Researcher: The target is a YbjN domain-containing protein: MTRASAMQAVTNILQQDFKYLYKKVNTTIHTLHLTFQMDSKSHCLQMSFDFQERWCDILCFISPTVLTVDSENYWEALQTVNLINWNIKSRGRFYVDDFGDVAYSLRIDYDMLEKSPKMYAKEIECAVDFWSDLFIPMLNICQGKASFAEAKQFIEAMWGMGVK

The starting design is an 83-residue minibinder: MTRYEQRKLLRKLARIVDLVLERLGDKEELELDIEVDGSPVSVKVEVDDDDEDDDDGGQRNLTLVIVDDGIEIELQVLVRNRN

Structure prediction before any mutation:
């Protein structure tokens, strides 16, 4: 599968699952972009698709950047990310980067996309579905409004991990 | 393009999208001349679809034409509520 074919395959998924209106554009970069309004006046969720030679890198992240330079909340965010990753069963993983962004990262190999397009449609949906649950607790951590212990309790209650 | 350069571009595009969403409001189009990371950027925005039939609280498809340092970038952006 070529990069052009992979872009079309992902566009078809986005049109079907997210009602993405594809308009042919003239671009020098190979990216797709979605923005999701969340229950926040200050931050949203952004999702980017970066089509490389043989794979697509997908990032789904809180925007604008949530961790400032020298943020005391970095350790709390890292612990929260580790908890989340330990309990999800998807192919992608959450991480915090050196820029202060918190992102869900998923790589789609084009040969795998060709063979299993419905599976990758579900993997793309998982990225957004995880964030539907996690956006608020993660934002609160990054802004210093909650501790890791508080975020853990909230996430475990939401996901039914420690209640019964 | 290197991985570092790709990440820098992504962060710049994300900031531009954030500014567009802040300024767009209910408009069907927008033109901005802004500064991002000390570099002048021109952005033209068109709303391609306003799907009011969707009970999810609305959905907007945007086409952004960004001119940065003489380089033109066209970006399709879907804006959707995920509350």
């Amino acid at each position: 599968m070529t990069r052009a074919s992979a872009m079309q395959a992902v566009t078809n998924i986005l049109q079907q699952d997210f009602k993405y209106l594809y308009k042919k554009v003239n671009t020098t970069i190979h990216t797709l972009h979605l923005t999701f309004q969340m229950d926040s006046k200050s931050h949203c969720l952004q999702m980017s698709f970066d089509f490389q030679e043989r794979w697509c890198d997908i990032l789904c992240f809180i925007s604008p950047t949530v961790l400032t330079v020298d943020s005391e909340n970095y350790w709390e965010a890292l612990q929260t990310v580790n908890l989340i990753n330990w309990n999800i069963k998807s192919r992608g993983r959450f991480y915090v980067d050196d820029f202060g962004d918190v992102a869900y990262s998923l790589r789609i190999d084009y040969d795998m996309l060709e063979k299993s397009p419905k599976m990758y449609a579900k993997e793309i949906e998982c990225a957004v579905d995880f964030w539907s649950d996690l956006f608020i607790p993660m934002l609160n951590i990054c802004q210093g409004k909650a501790s890791f212990a508080e975020a853990k309790q909230f996430i475990e209650a939401m996901w039914g991990m420690g209640v019964k | 393009m290197t991985r570092y350069e790709q990440r820098k571009l992504l962060r710049k595009l994300a900031r531009i999208v954030d500014l567009v969403l802040e300024r767009l409001g209910d408009k069907e189009e927008l033109e901005l001349d802004i500064e991002v990371d000390g570099s002048p950027v021109s952005v033209k925005v068109e709303v391609d679809d306003d799907d009011e039939d969707d009970d999810d609280g609305g959905q907007r498809n945007l086409t952004l034409v960004i001119v940065d340092d003489g380089i033109e970038i066209e970006l399709q952006v879907l804006v959707r509520n995920r509350n």

How does it sit?

Modeller: Every structure and binding outcome here is a computed prediction, not a measurement. The binder's fourth strand and tail pair with the target strand running from H33 to Q37. Its first helix lies across target L59, F61 and F99, with binder R7 and R11 forming salt bridges to target D101.

Researcher: With that as the parent, take D18Q. Binder D18, in the helix, hydrogen-bonds to target Q46 and S63.

Modeller: The substitution is predicted to be harmless, and the parent stays. Q18 gives up both bonds and rests against target P64, so those bonds appear dispensable.

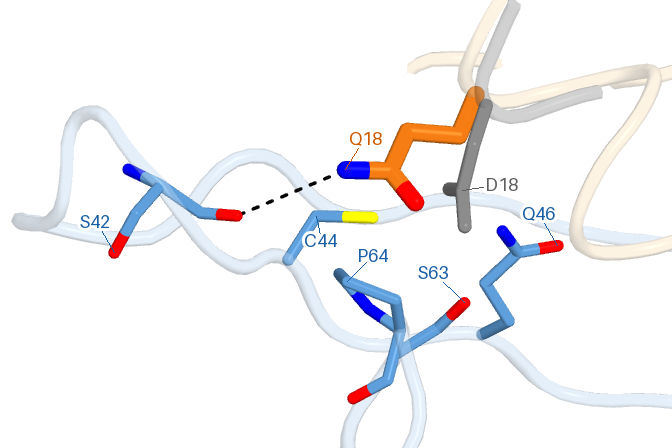
D18Q near target Q46, S63 and P64, with the old side chain gray, the new one orange and target residues blue. Each close-up shows one of several predicted models, with close polar atoms joined by dashes; only those that persist from model to model count as bonds in the text.

Researcher: What about Q76M? Binder Q76, on the fourth strand, lies against target Y20 and K23.

Modeller: Affinity is expected to stay about the same. M76 touches target Y22 and K23, apparently exchanging one loop contact for a comparable one.

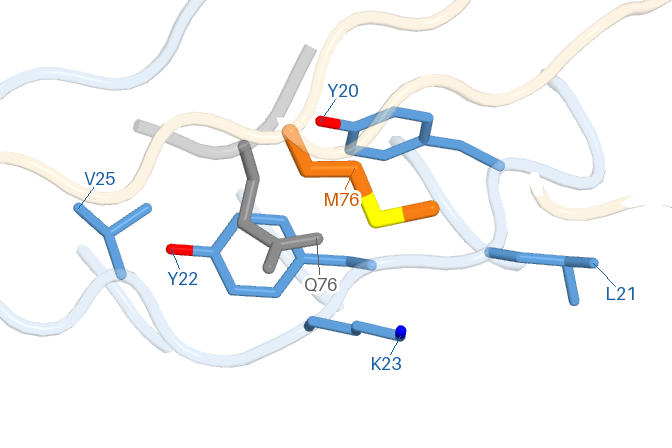
Q76M with target Y20, Y22 and K23.

Researcher: In the binder's tail, R82 touches target F36, M38 and V128, pairs with the Q37 backbone and forms a salt bridge to D129. What does R82M do?

Modeller: It is expected to enhance affinity greatly, and this mutant becomes the parent. M82 keeps the contacts with target F36, M38 and Q37 but loses V128 and the salt bridge. This largely nonpolar patch probably suits an uncharged side chain, since arginine is costly to pull out of water.

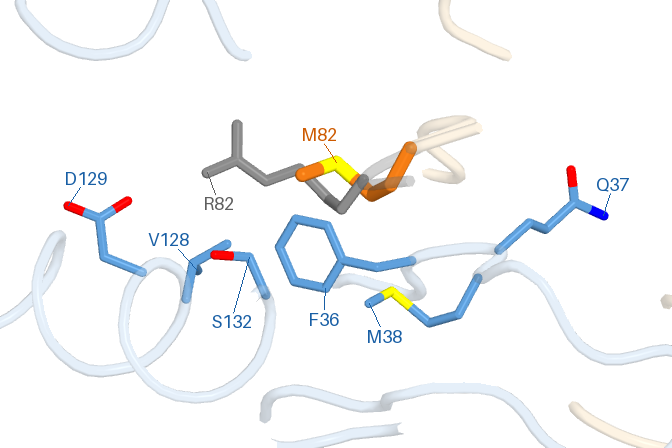
R82M among target F36, M38, V128 and D129.

Researcher: And V17Y? Binder V17, in the helix, sits against target Q46.

Modeller: The predicted effect is negative. Y17 contacts target H33 instead, and its ring may be too bulky for the space valine occupies.

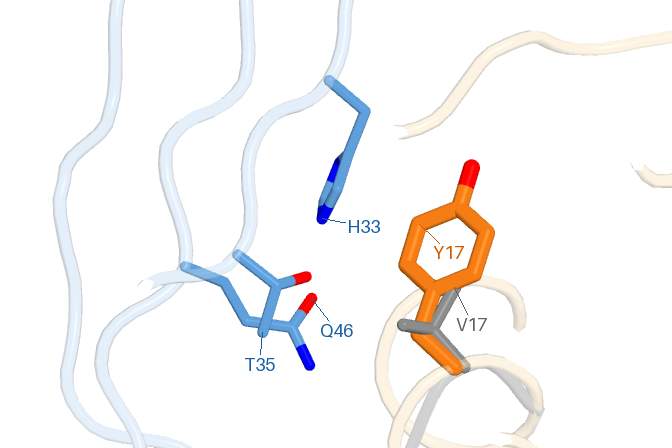
V17Y beside target H33, T35 and Q46.

Researcher: Consider D51F with L78M. Binder D51, in a loop, grazes target L21. Binder L78, on the fourth strand, touches target Y20 and L34 and pairs with H33 and T35.

Modeller: Together they are predicted to be harmless, but neither is kept. F51 settles against target L21 and K23, while M78 reproduces leucine's contacts. The extra packing brings no evident gain.

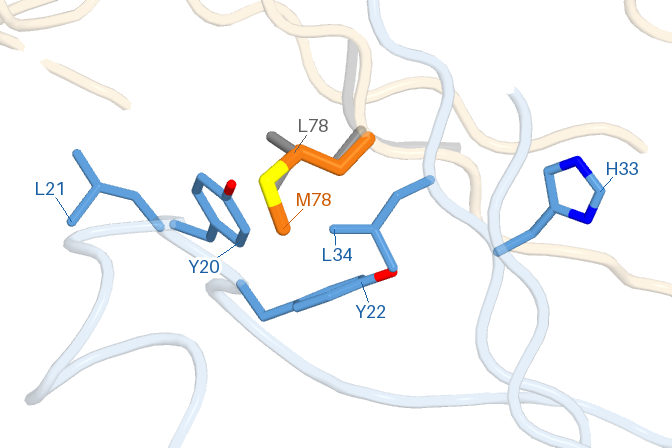
L78M with target Y20, H33 and L34.

Researcher: What if L78F comes with D54V? Binder D54, in the loop, only brushes target K19.

Modeller: That pair is expected to hurt. V54 has no lasting contact, while F78 keeps leucine's partners and adds target F18 and K19. The contacts don't explain the loss, and neither substitution can be blamed alone.

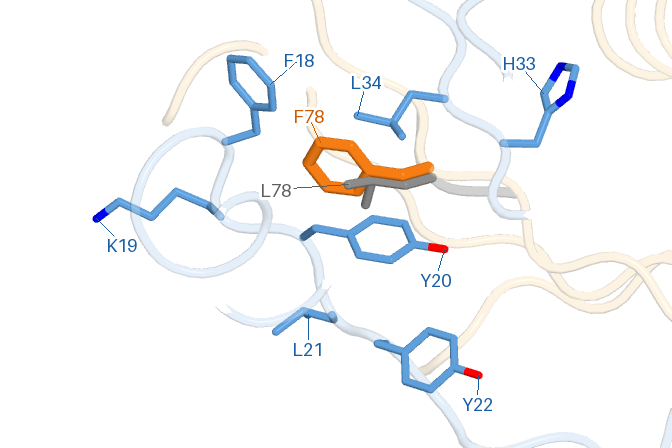
L78F with target F18, K19, Y20 and L34.

Researcher: How about Q59A with N61R? Binder Q59, in the loop, hydrogen-bonds to the backbone of target K19. Binder N61, on the third strand, touches target L21 and bonds to its backbone.

Modeller: This mutant is expected to reduce affinity sharply. A59 loses steady contact, and R61 merely skims target L21 and Y22. The two amide side chains probably secure this target loop by its backbone, though their separate contributions are unresolved.

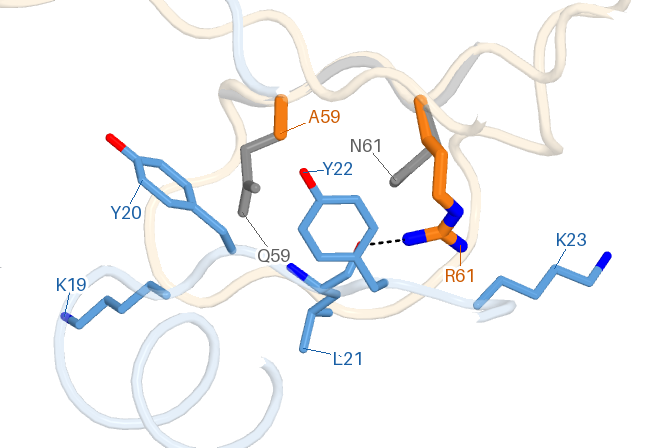
Q59A and N61R along target K19 to K23.

Researcher: Binder D56, also in the loop, has no stable target contact. What happens with D56P?

Modeller: The predicted effect is neutral. P56 doesn't engage the target either, and the loop seems to tolerate proline's rigidity without benefiting.

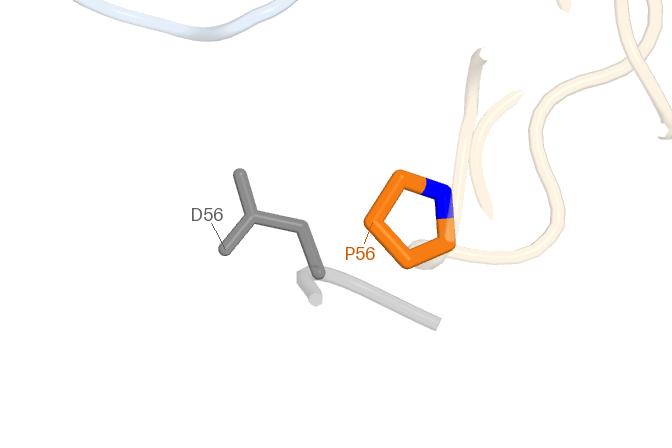
D56P, with the old binder laid onto the new pose and no target residue close enough to draw.

Researcher: And L75V, where the binder's fourth strand touches target H33?

Modeller: Little change in affinity is expected. The shorter V75 loses that contact and only grazes target N26 and I29. Either leucine contributes little, or gains elsewhere, such as binder M82 meeting target V128 and S132, compensate.

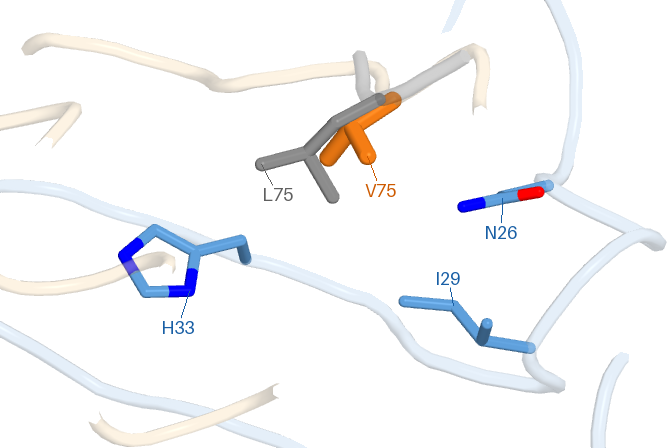
L75V near target N26, I29 and H33.

Researcher: Take Q6H with Q76D. Binder Q6, in the helix, hydrogen-bonds to target Q52, and in this parent Q76 touches target Y22 and K23.

Modeller: The combination is predicted to be harmful. H6 touches and hydrogen-bonds to target D50, while D76 contacts only K24. Aspartate may be too short to span that target loop, but the histidine could also be responsible.

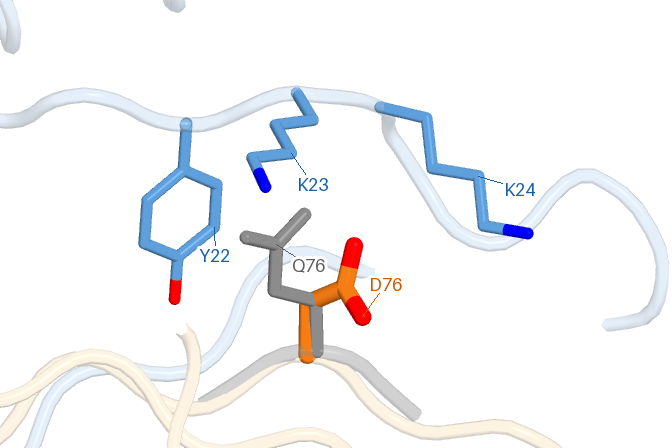
Q76D beside target Y22, K23 and K24.

Researcher: Binder T63, on the third strand, makes no regular contact. How does T63Y fare?

Modeller: It is expected neither to help nor to hurt. Y63 reaches target K23 and K24, but binder Q76 loses target K23 and binder L78 loses target L34, so the changes may cancel.

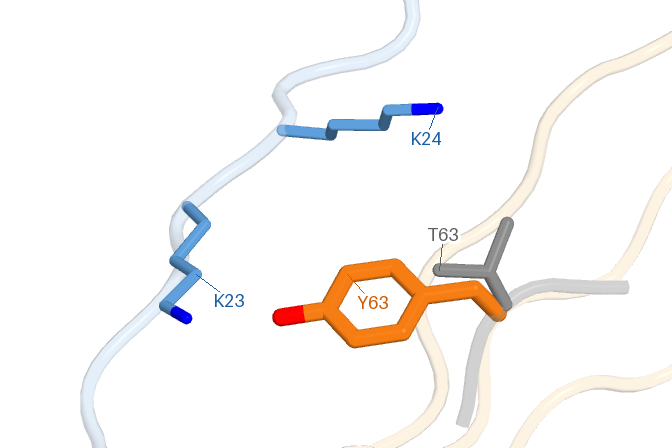
T63Y with target K23 and K24.

Researcher: What about D18T with Q59K? The parent's D18 bonds to target Q46 and S63, and its Q59 to the backbone of target K19.

Modeller: These are expected to reduce affinity. T18 keeps both hydrogen bonds, whereas K59 finds no steady partner. Suspicion falls on losing Q59, as in the Q59A pair, although no mutant changes it alone.

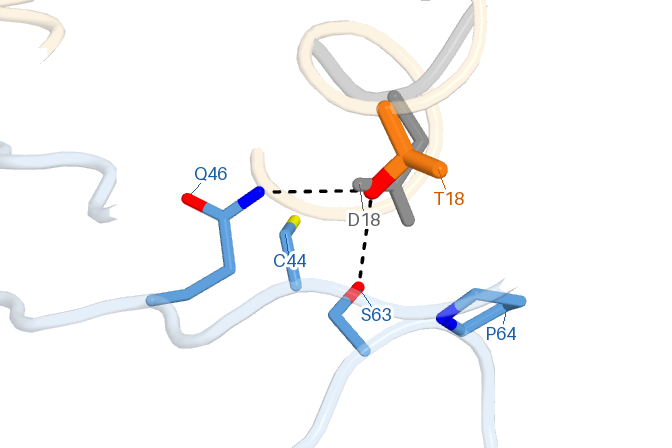
D18T near target Q46 and S63.

Researcher: And Q6R, replacing the glutamine that bonds to target Q52?

Modeller: The predicted effect is positive, so it joins R82M in the parent. R6 forms a salt bridge with target D50 and a hydrogen bond to the backbone of target I29. Its length and charge probably allow both, outweighing the lost salt bridge between binder R7 and target D101.

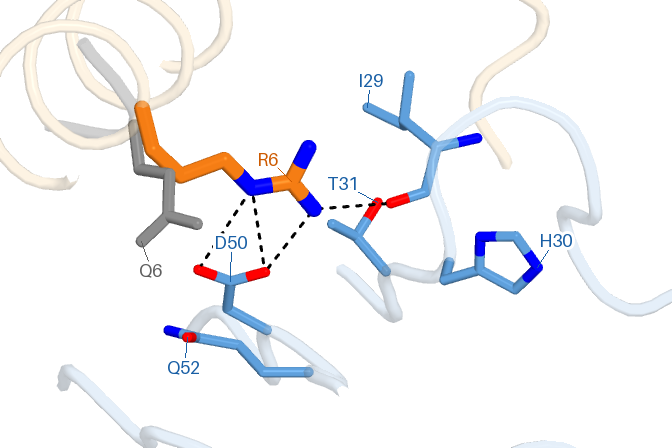
Q6R with target I29, D50 and Q52.

Researcher: Consider V17I with R80I. Binder V17 touches target Q46. Binder R80, on the fourth strand, lies against target Y20 and F36 and pairs with T35 and Q37.

Modeller: The pair is predicted to be helpful, and both are carried forward. I17 adds target H33 while keeping Q46, which tyrosine gives up. I80 retains arginine's contacts, placing a nonpolar side chain well suited to strands against two aromatic rings. Either substitution, or both, could supply the gain.

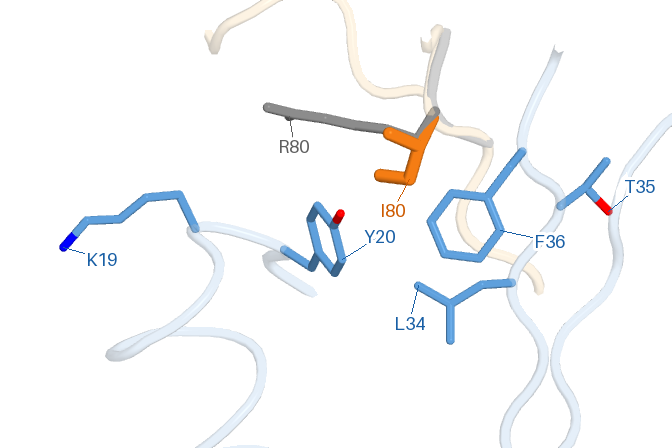
R80I beside target Y20, T35 and F36.

Researcher: What of D18M with Q76H? Binder D18 still bonds to target Q46 and S63. Binder Q76 now touches target Y22 and K24 through N26, and bonds to the backbones of N26 and H33.

Modeller: Predicted affinity is about the same, so the parent stays. M18 trades hydrogen bonds for packing against target C44, S63 and P64. H76 touches target K24 and N26, with backbone hydrogen bonds involving Y22 and N26. Both sites seem to accept alternative contacts.

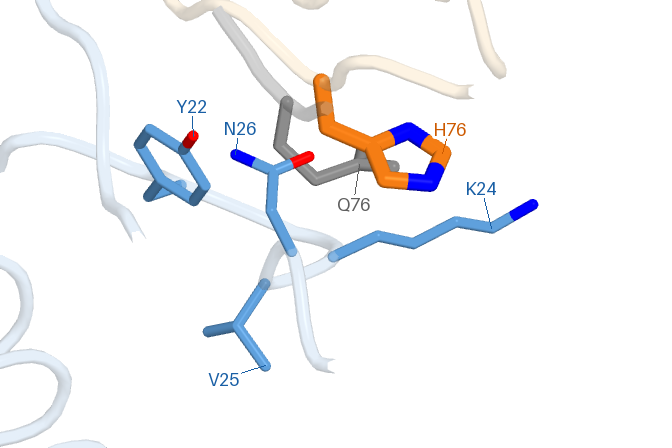
Q76H among target Y22, K24, V25 and N26.

Researcher: Which design comes out best overall?

Modeller: The one carrying Q6R, V17I, R80I and R82M. It is predicted to bind far better than the start, with a confidently modelled interface: MTRYERRKLLRKLARIIDLVLERLGDKEELELDIEVDGSPVSVKVEVDDDDEDDDDGGQRNLTLVIVDDGIEIELQVLVINMN

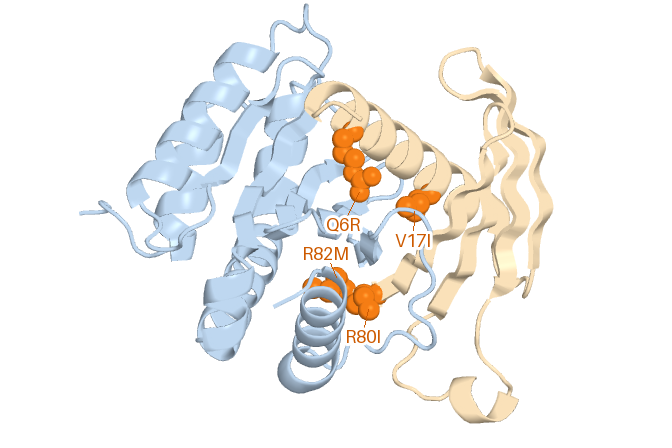
The final complex, with the target pale blue, the binder pale orange and side chains that differ from the start as orange spheres.

Researcher: So what does this target want from a binder?

Modeller: The predictions favor a binder strand paired with target H33 to Q37, with nonpolar side chains toward its end. Methionine at binder position 82, against target F36 and M38, has the clearest support. Isoleucines at binder positions 80 and 17 are supported only as a pair. On the helix, the predictions favor arginine at position 6 facing target D50, while binder R7 and R11 meet target D97 and D101 but go untested.

They also favor keeping binder Q59 and N61, whose amides bond to the backbone of the target's K19 to K23 loop. Binder position 18 appears tolerant, and 76 accepts glutamine, methionine or histidine. Tyrosine at 17 is best avoided, as are, less certainly, phenylalanine at 78 and aspartate at 76, each seen only alongside another substitution. Added contacts alone do not reliably improve predicted affinity; matching each side chain's size and charge to its patch of the target appears to matter more.